# A nanobody against a YdhG-like protein from Bacilli

The starting design was a 126-residue nanobody that lay with its CDR2 and CDR3 loops against a largely helical surface of the target, a YdhG-like domain-containing protein from Bacilli.

Target sequence: MTKAITTVDQYIAAAPAERQATLKKVRQTIKAVLPEAVEKISYQMPTYHQGETIVHFACAKQHLGFYPTPSAITAFQEDLQPYKTSKGAVQFPFAQPIPYELIAVMTAWRLAEVKNKHA

Starting nanobody: QVQLVESGGGLVQPGGSLRLSCAASGFSISSPSIKLLGWFRQAPGQGLEAVAAIYPNAGRTYYADSVKGRFTISRDNSKNTLYLQMNSLRAEDTAVYYCAAGLKYALFRPDAIPYWGQGTLVTVSS

Computed backbone of the complex, before any changes:
């Protein structure tokens, strides 16, 4: 079965062609913030783990799903106001520019939160 | 009373440099409640644009694409001052520059930012 996705390379390659450039840029954005994180697939999503899970992302049909945990969703609620959010997730529509810097700062915030827990 | 006062604006030739300063009083820029320290600009007839920001609690800076590699934001907590080093200036950098301090992560929601300076004019012209 060609659907056994176990790496983020495979995840992106299996995504619709028109989304692949965006997913690569999201991946690069997160990796630049988390150079020491383990990149893996968890819950069928690209996942970044350093001490604990920092963030996930997912390619939905019409949006990028970003999963930075409930604490980050609460902390960034002002800048997230234009987007649909749930307890631990936000939807970034592909029809609009993806806010790569917001993804980056939320990812960095999560790493700092995790480090403060273990300090 | 909270105050932010910008200085260092002026007339400069294209390719030149300026350093803007923003002296804060009535609060500490190192307070844990400060989520955002930023520089915004408004060119004549244009909307407000976020130029650069520090997120103290996330250890990260933001730069608008138009200024990346040319501008550097920094701060000196002991002087309670935020800075913007502006190099390789271009005519399109001409604007009134404002510093701001936010209690929420609201870089793209400037209406939610409570503390603003009065602005300093930067003119880039030959």
């Amino acid at each position: 079965m060609t659907k056994a996705i176990t790496t983020v390379d495979q995840y992106i390659a299996a995504a619709p062609a028109e989304r692949q450039a965006t997913l690569k840029k999201v991946r690069q954005t997160i990796k630049a913030v988390l150079p020491e994180a383990v990149e893996k697939i968890s819950y069928q999503m690209p996942t970044y783990h350093q001490g604990e899970t920092i963030v996930h992302f997912a390619c939905a049909k019409q949006h990028l799903g970003f999963y930075p945990t409930p604490s980050a969703i609460t902390a960034f609620q002002e800048d997230l106001q234009p987007y649909k959010t749930s307890k631990g997730a936000v939807q970034f529509p592909f029809a609009q520019p993806i806010p790569y810097e917001l993804i980056a700062v939320m990812t960095a915030w999560r790493l700092a939160e995790v480090k403060n827990k273990h300090a | 009373q909270v105050q932010l006062v910008e200085s260092g604006g002026g007339l400069v030739q294209p390719g030149g440099s300026l350093r803007l300063s923003c002296a804060a009083s009535g609060f500490s820029i190192s307070s844990p409640s400060i989520k955002l320290l930023g520089w915004f600009r408004q060119a004549p007839g244009q909307g407000l644009e976020a130029v650069a920001a520090i997120y103290p609690n996330a250890g990260r800076t933001y730069y608008a694409d138009s200024v990346k590699g040319r501008f550097t934001i920094s701060r000196d907590n002991s002087k309670n001052t935020l800075y913007l080093q502006m190099n390789s200036l271009r005519a399109e950098d001409t604007a009134v520059y404002y510093c701001a301090a936010g209690l929420k992560y609201a870089l793209f929601r400037p209406d939610a930012i409570p503390y603003w300076g009065q602005g300093t004019l930067v003119t880039v012209s030959s």

All structures and binding outcomes here were computed, not measured. Numbering is sequential along each chain and follows no antibody scheme.

In CDR2, Y55 rested on target V105, A58 on target A108 and W109, and Y62 on target E101. Binder R60 lay across target A104, V105 and A108 and formed a salt bridge with E101. In CDR3, K104 paired with target E78, Y105 sat against target A75, F76 and W109, and the backbone at 105, 107 and 108 hydrogen-bonded to target D79.

Every substitution was in the binder, and each variant was built on and compared with the incumbent, the best design up to that point.

## Y55→G/F108→R

Y55→G/F108→R ranked far worse than the starting design. Glycine removed the ring on target V105, while arginine replaced the phenyl group against target D79. No reliable pose emerged, and the effects of the two substitutions could not be separated.

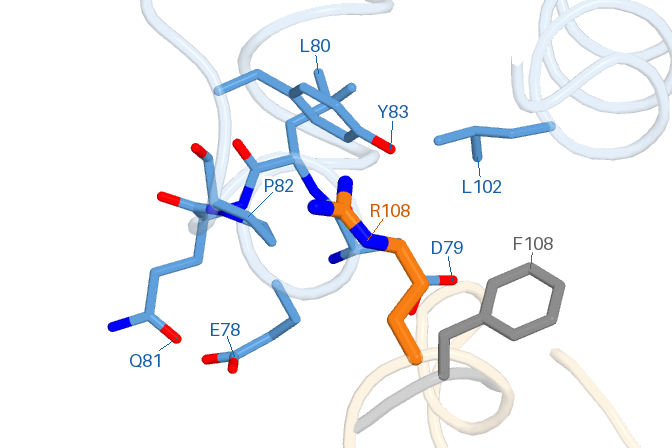
F108→R laid onto the earlier pose near target D79, Q81 and L102, with the old side chain gray, the new one orange and target residues blue. These views use one predicted model apiece and draw its polar contacts as dashes; the text goes by what most predictions agree on, which may be fewer bonds.

## A58→W/T61→I

The calculation favored A58→W/T61→I, which became the incumbent. Where alanine had touched target A108 and W109, the broad indole spanned V105, W109 and A112, plausibly covering more of this nonpolar helix face. Binder T61 had only grazed target E101, and I61 made no lasting contact. CDR3 also engaged differently: F108 reached target E101 and L102, and R109 gained a backbone hydrogen bond to target D79.

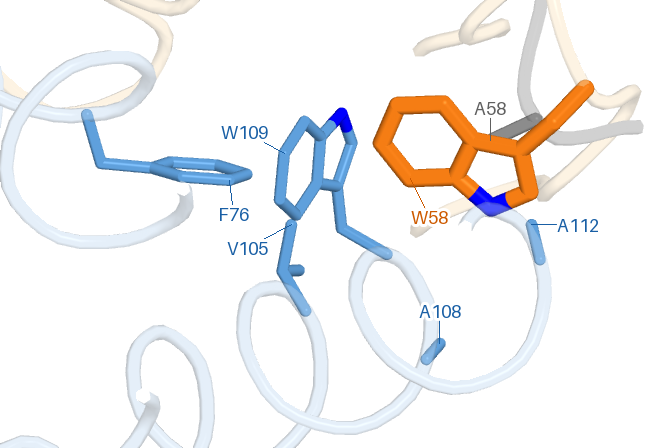
A58→W near target V105, W109 and A112, with the old binder laid onto the new pose.

## A112→S

Binder A112→S left predicted binding about the same and was not kept. Serine exchanged alanine's packing against target E78 for a hydrogen bond, whose benefit may have been offset by the cost of taking polar groups out of water.

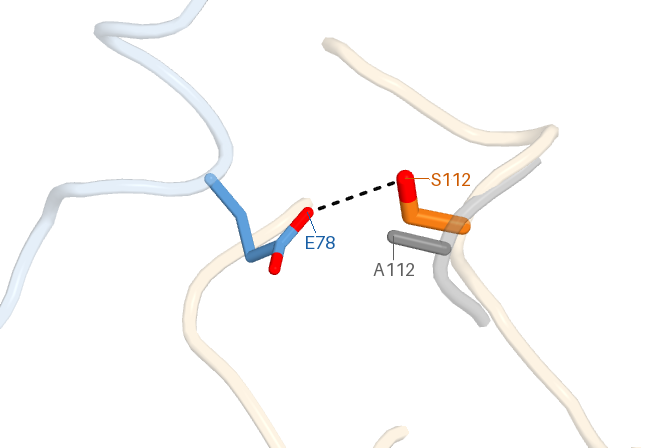
Binder A112→S beside target E78.

## W58→S

With W58→S, the modelled interaction got much weaker. Serine touched only target A108, giving up V105, W109 and A112, and the recently gained CDR3 contacts disappeared too. Because binder I61 was still present, this pointed to tryptophan as the likely source of the earlier gain.

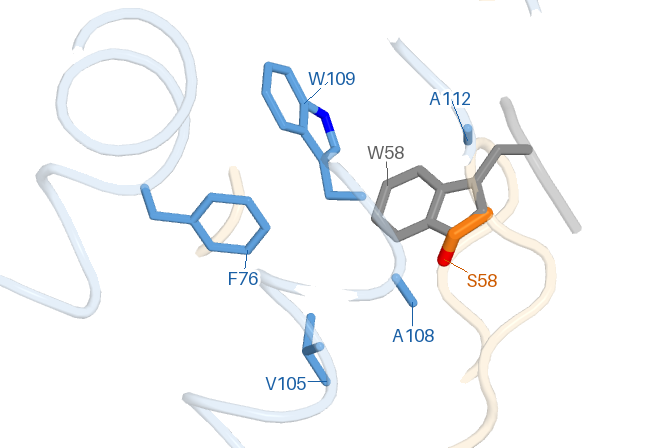
W58→S near target V105, A108, W109 and A112.

## Y105→K

Y105→K ranked about level with the incumbent, which stayed in place. Lysine retained contact with target F76 but lost A75 and W109, including the hydrogen bond to the latter. New contacts may have compensated: binder Y62 hydrogen-bonded to target E101, and binder Y62 and F108 both reached target V105.

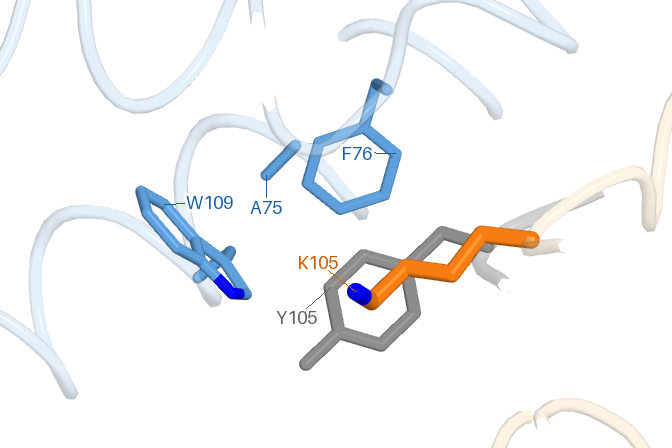
Y105→K near target A75, F76 and W109.

## Y55→S

Y55→S was strongly disfavored by the calculation, and the variant could not be placed on the target with confidence. Although tyrosine's only partner was target V105, its ring may have been needed to cover that valine or to support the shape of CDR2.

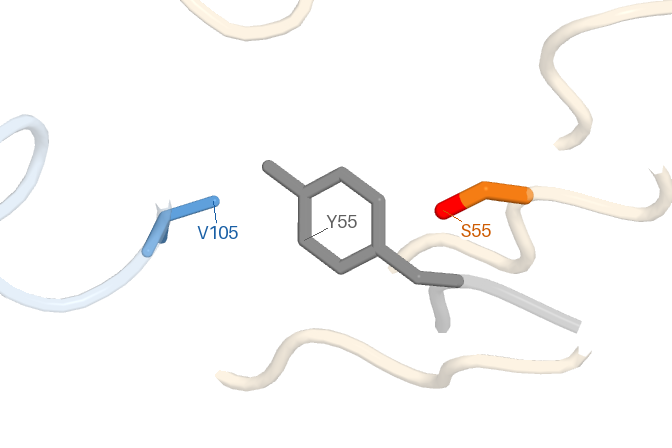
Y55→S beside target V105.

## Y62→F

Predicted binding was much weaker with Y62→F. Phenylalanine lay against target E101 as tyrosine had, and the only contact lost was between binder R109 and target P82. A carboxylate may prefer a neighbor bearing a hydroxyl, but the contacts did not explain so large a drop.

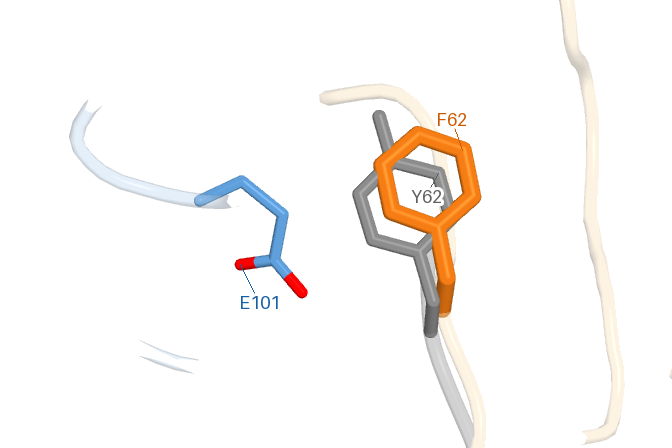
Y62→F beside target E101.

## Y62→S

Y62→S ranked higher and was carried forward. Serine kept the contact with target E101 and added a hydrogen bond to it, while binder R60 returned to target A104 and V105, which it had touched at the start. Taken with the phenylalanine result, this suggested that a hydroxyl suited the site and was better positioned on a short side chain.

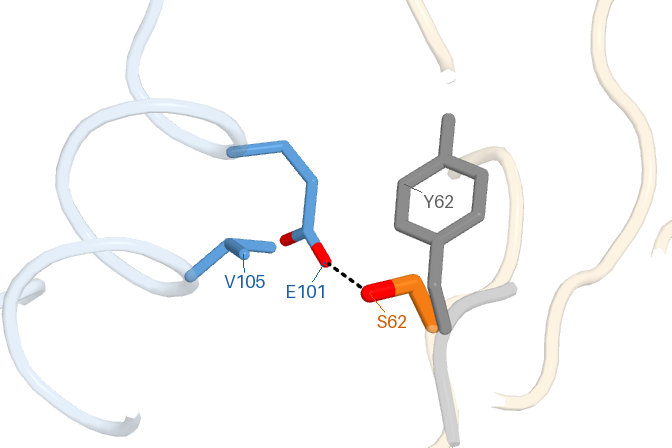
Y62→S near target E101 and V105.

## R60→K/L107→V

The pair R60→K/L107→V ranked far lower and yielded no dependable pose. Lysine kept the charge but lacked the guanidinium that had paired with target E101. Valine, branched close to the backbone, might have disturbed the hydrogen bond from binder position 107 to target D79. Either or both could have been responsible.

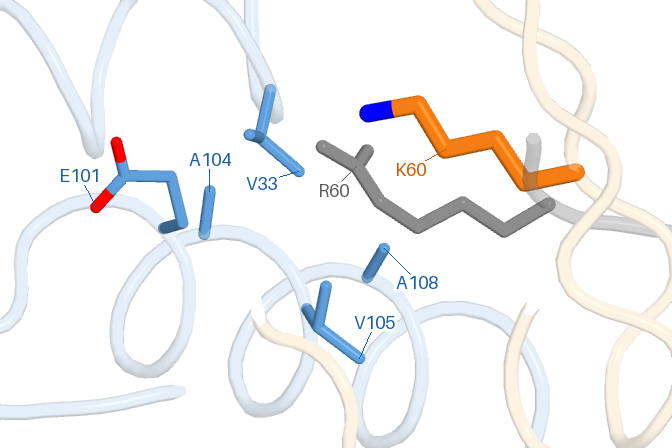
R60→K near target E101, A104, V105 and A108.

## K104→R

K104→R was disfavored by the calculation. Like lysine, arginine lay against target E78 and formed a salt bridge with it, so the contacts offered no reason for the difference.

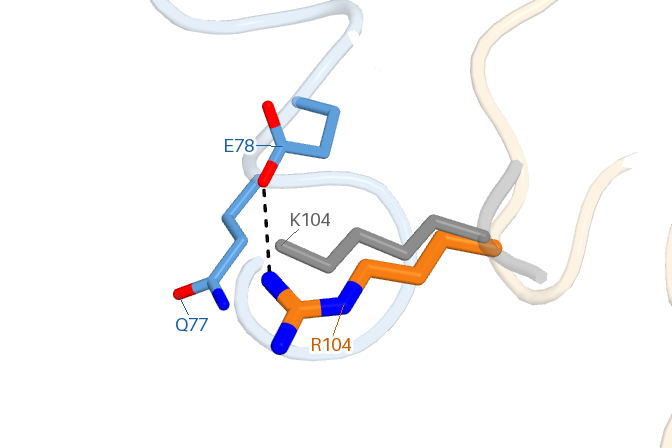
K104→R near target Q77 and E78.

## Y55→P/A112→V

Y55→P/A112→V made the modelled interaction far weaker, leaving the pose uncertain. Proline removed the aromatic ring from target V105 and constrained the backbone, while valine added bulk where alanine had met target E78. Losing binder Y55 could have been enough, judging by Y55→S, but valine was never tried alone.

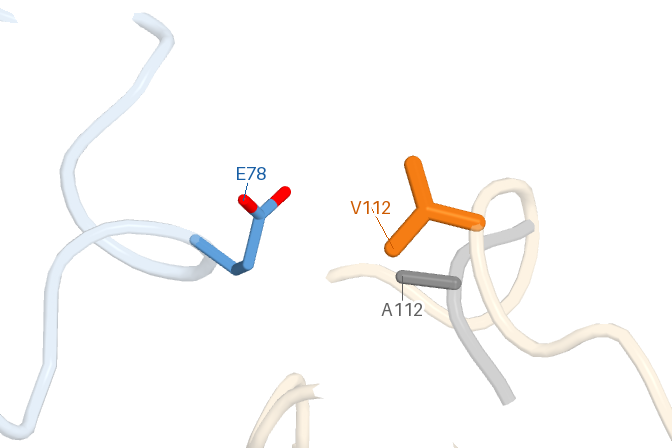
Binder A112→V beside target E78.

## R60→Y

Predicted binding was stronger with R60→Y, which became the incumbent. Tyrosine stayed on target V105 and A108 but gave up A104 and the salt bridge to E101, and binder Y105 lost its hydrogen bond to target W109. A flat ring against small nonpolar side chains was apparently worth more than those polar links, perhaps because surface salt bridges compete with water.

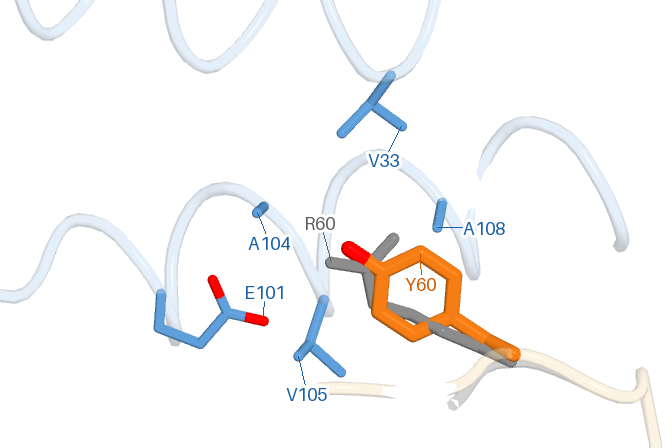
R60→Y near target E101, A104, V105 and A108.

## W58→V

W58→V ranked far worse. Valine touched target A108 and W109, as the original alanine had, but missed V105 and A112. Binder L107 and F108 also lost their backbone hydrogen bonds to target D79. Hydrophobicity without tryptophan's reach seemed insufficient.

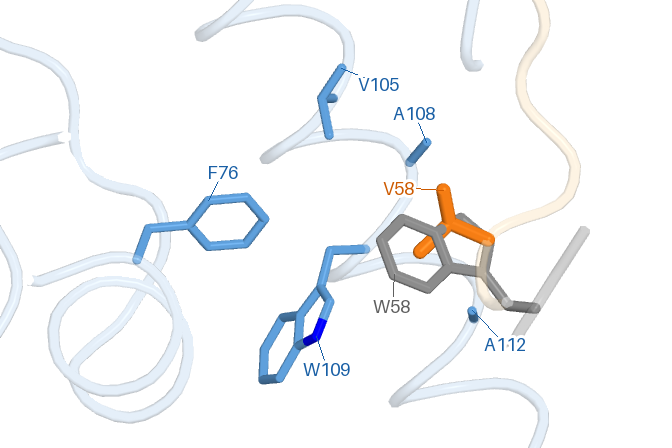
W58→V near target V105, A108, W109 and A112.

## Y55→L

The calculation strongly disfavored Y55→L. Leucine only brushed target V105, where tyrosine had packed against it. Binder S62 lost its hydrogen bond to target E101, and binder D65 came close to that same glutamate, suggesting a shifted fit that brought negative charges together.

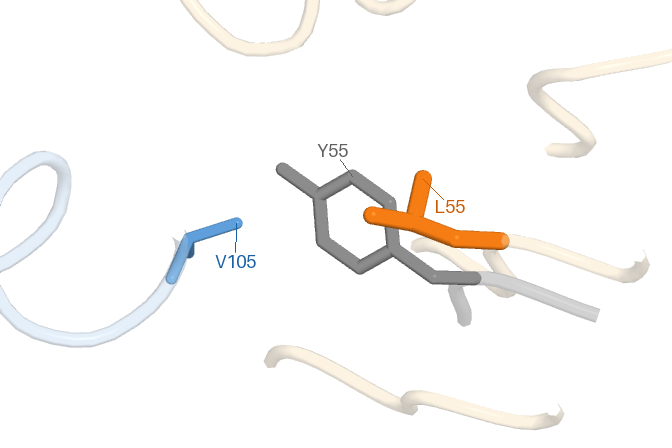
Y55→L beside target V105.

## Y55→I

With Y55→I, predicted binding was far weaker. Isoleucine scarcely reached target V105, binder W58 lost that valine too, and binder R109 lost its backbone hydrogen bond to target D79. New hydrogen bonds elsewhere did not make up the difference. As with leucine, an aliphatic side chain appeared unable to fill tyrosine's place.

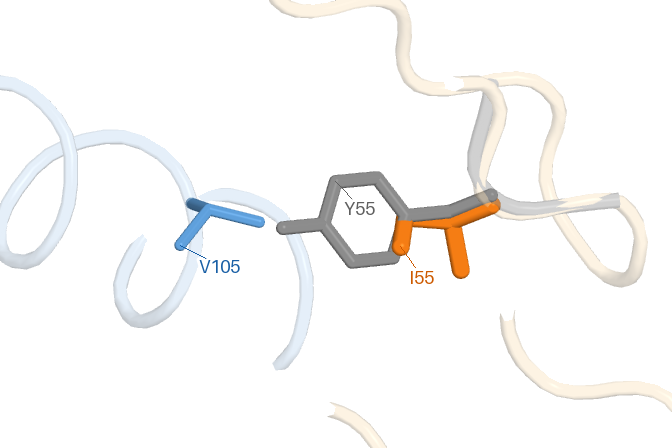
Y55→I beside target V105.

## W58→H

W58→H ranked much lower. Histidine preserved the contacts with target W109 and A112 but not V105, while binder Y60 and Y105 gained hydrogen bonds to target E101 and W109, respectively. Every alternative to tryptophan at this position lacked the contact with target V105, which suggested that spanning the whole patch mattered.

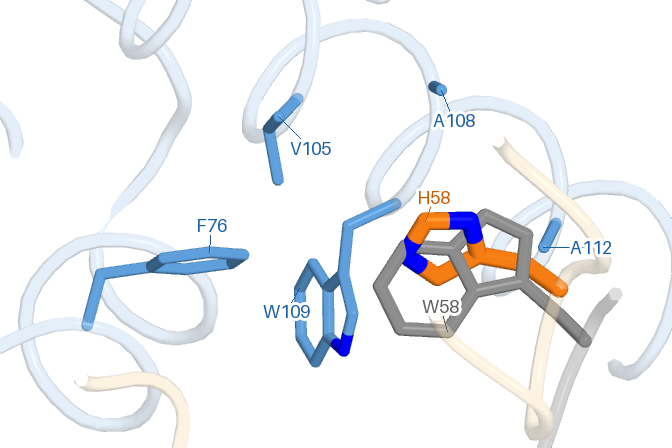
W58→H near target V105, W109 and A112.

## The final design: A58→W/R60→Y/T61→I/Y62→S

The best design overall carried A58→W/R60→Y/T61→I/Y62→S. It ranked far better than the start, and its interface was predicted with confidence.

Final sequence: QVQLVESGGGLVQPGGSLRLSCAASGFSISSPSIKLLGWFRQAPGQGLEAVAAIYPNWGYISYADSVKGRFTISRDNSKNTLYLQMNSLRAEDTAVYYCAAGLKYALFRPDAIPYWGQGTLVTVSS

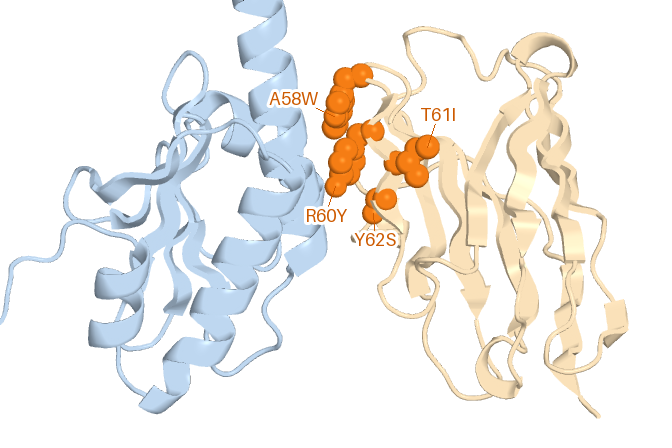
The whole final complex, with the target pale blue, the binder pale orange and side chains that differ from the start as orange spheres.

## What the predictions favored

The predictions favored aromatic coverage of the target's nonpolar helix face at V105, A108, W109 and A112. Binder Y55, W58 and Y60 supplied it, and all three met target V105. Beside this patch, target E101 was best served by a small hydrogen-bond donor, serine, at binder position 62. Framework K68 also formed a salt bridge with that glutamate in the final model, though its contribution was untested, as was the separate effect of binder I61.

At the target's acidic E78 and D79, the favored arrangement was a lysine at binder position 104 pairing with the glutamate, and backbone hydrogen bonds from binder L107, F108 and R109 to the aspartate. There was some latitude nearby, with lysine tolerated at binder position 105 and serine at 112.

The calculation argued against smaller or aliphatic replacements for binder Y55 and W58, against phenylalanine at 62 and, less strongly, against arginine at 104. Above all, it favored keeping large rings around target V105, even over variants that gained hydrogen bonds elsewhere.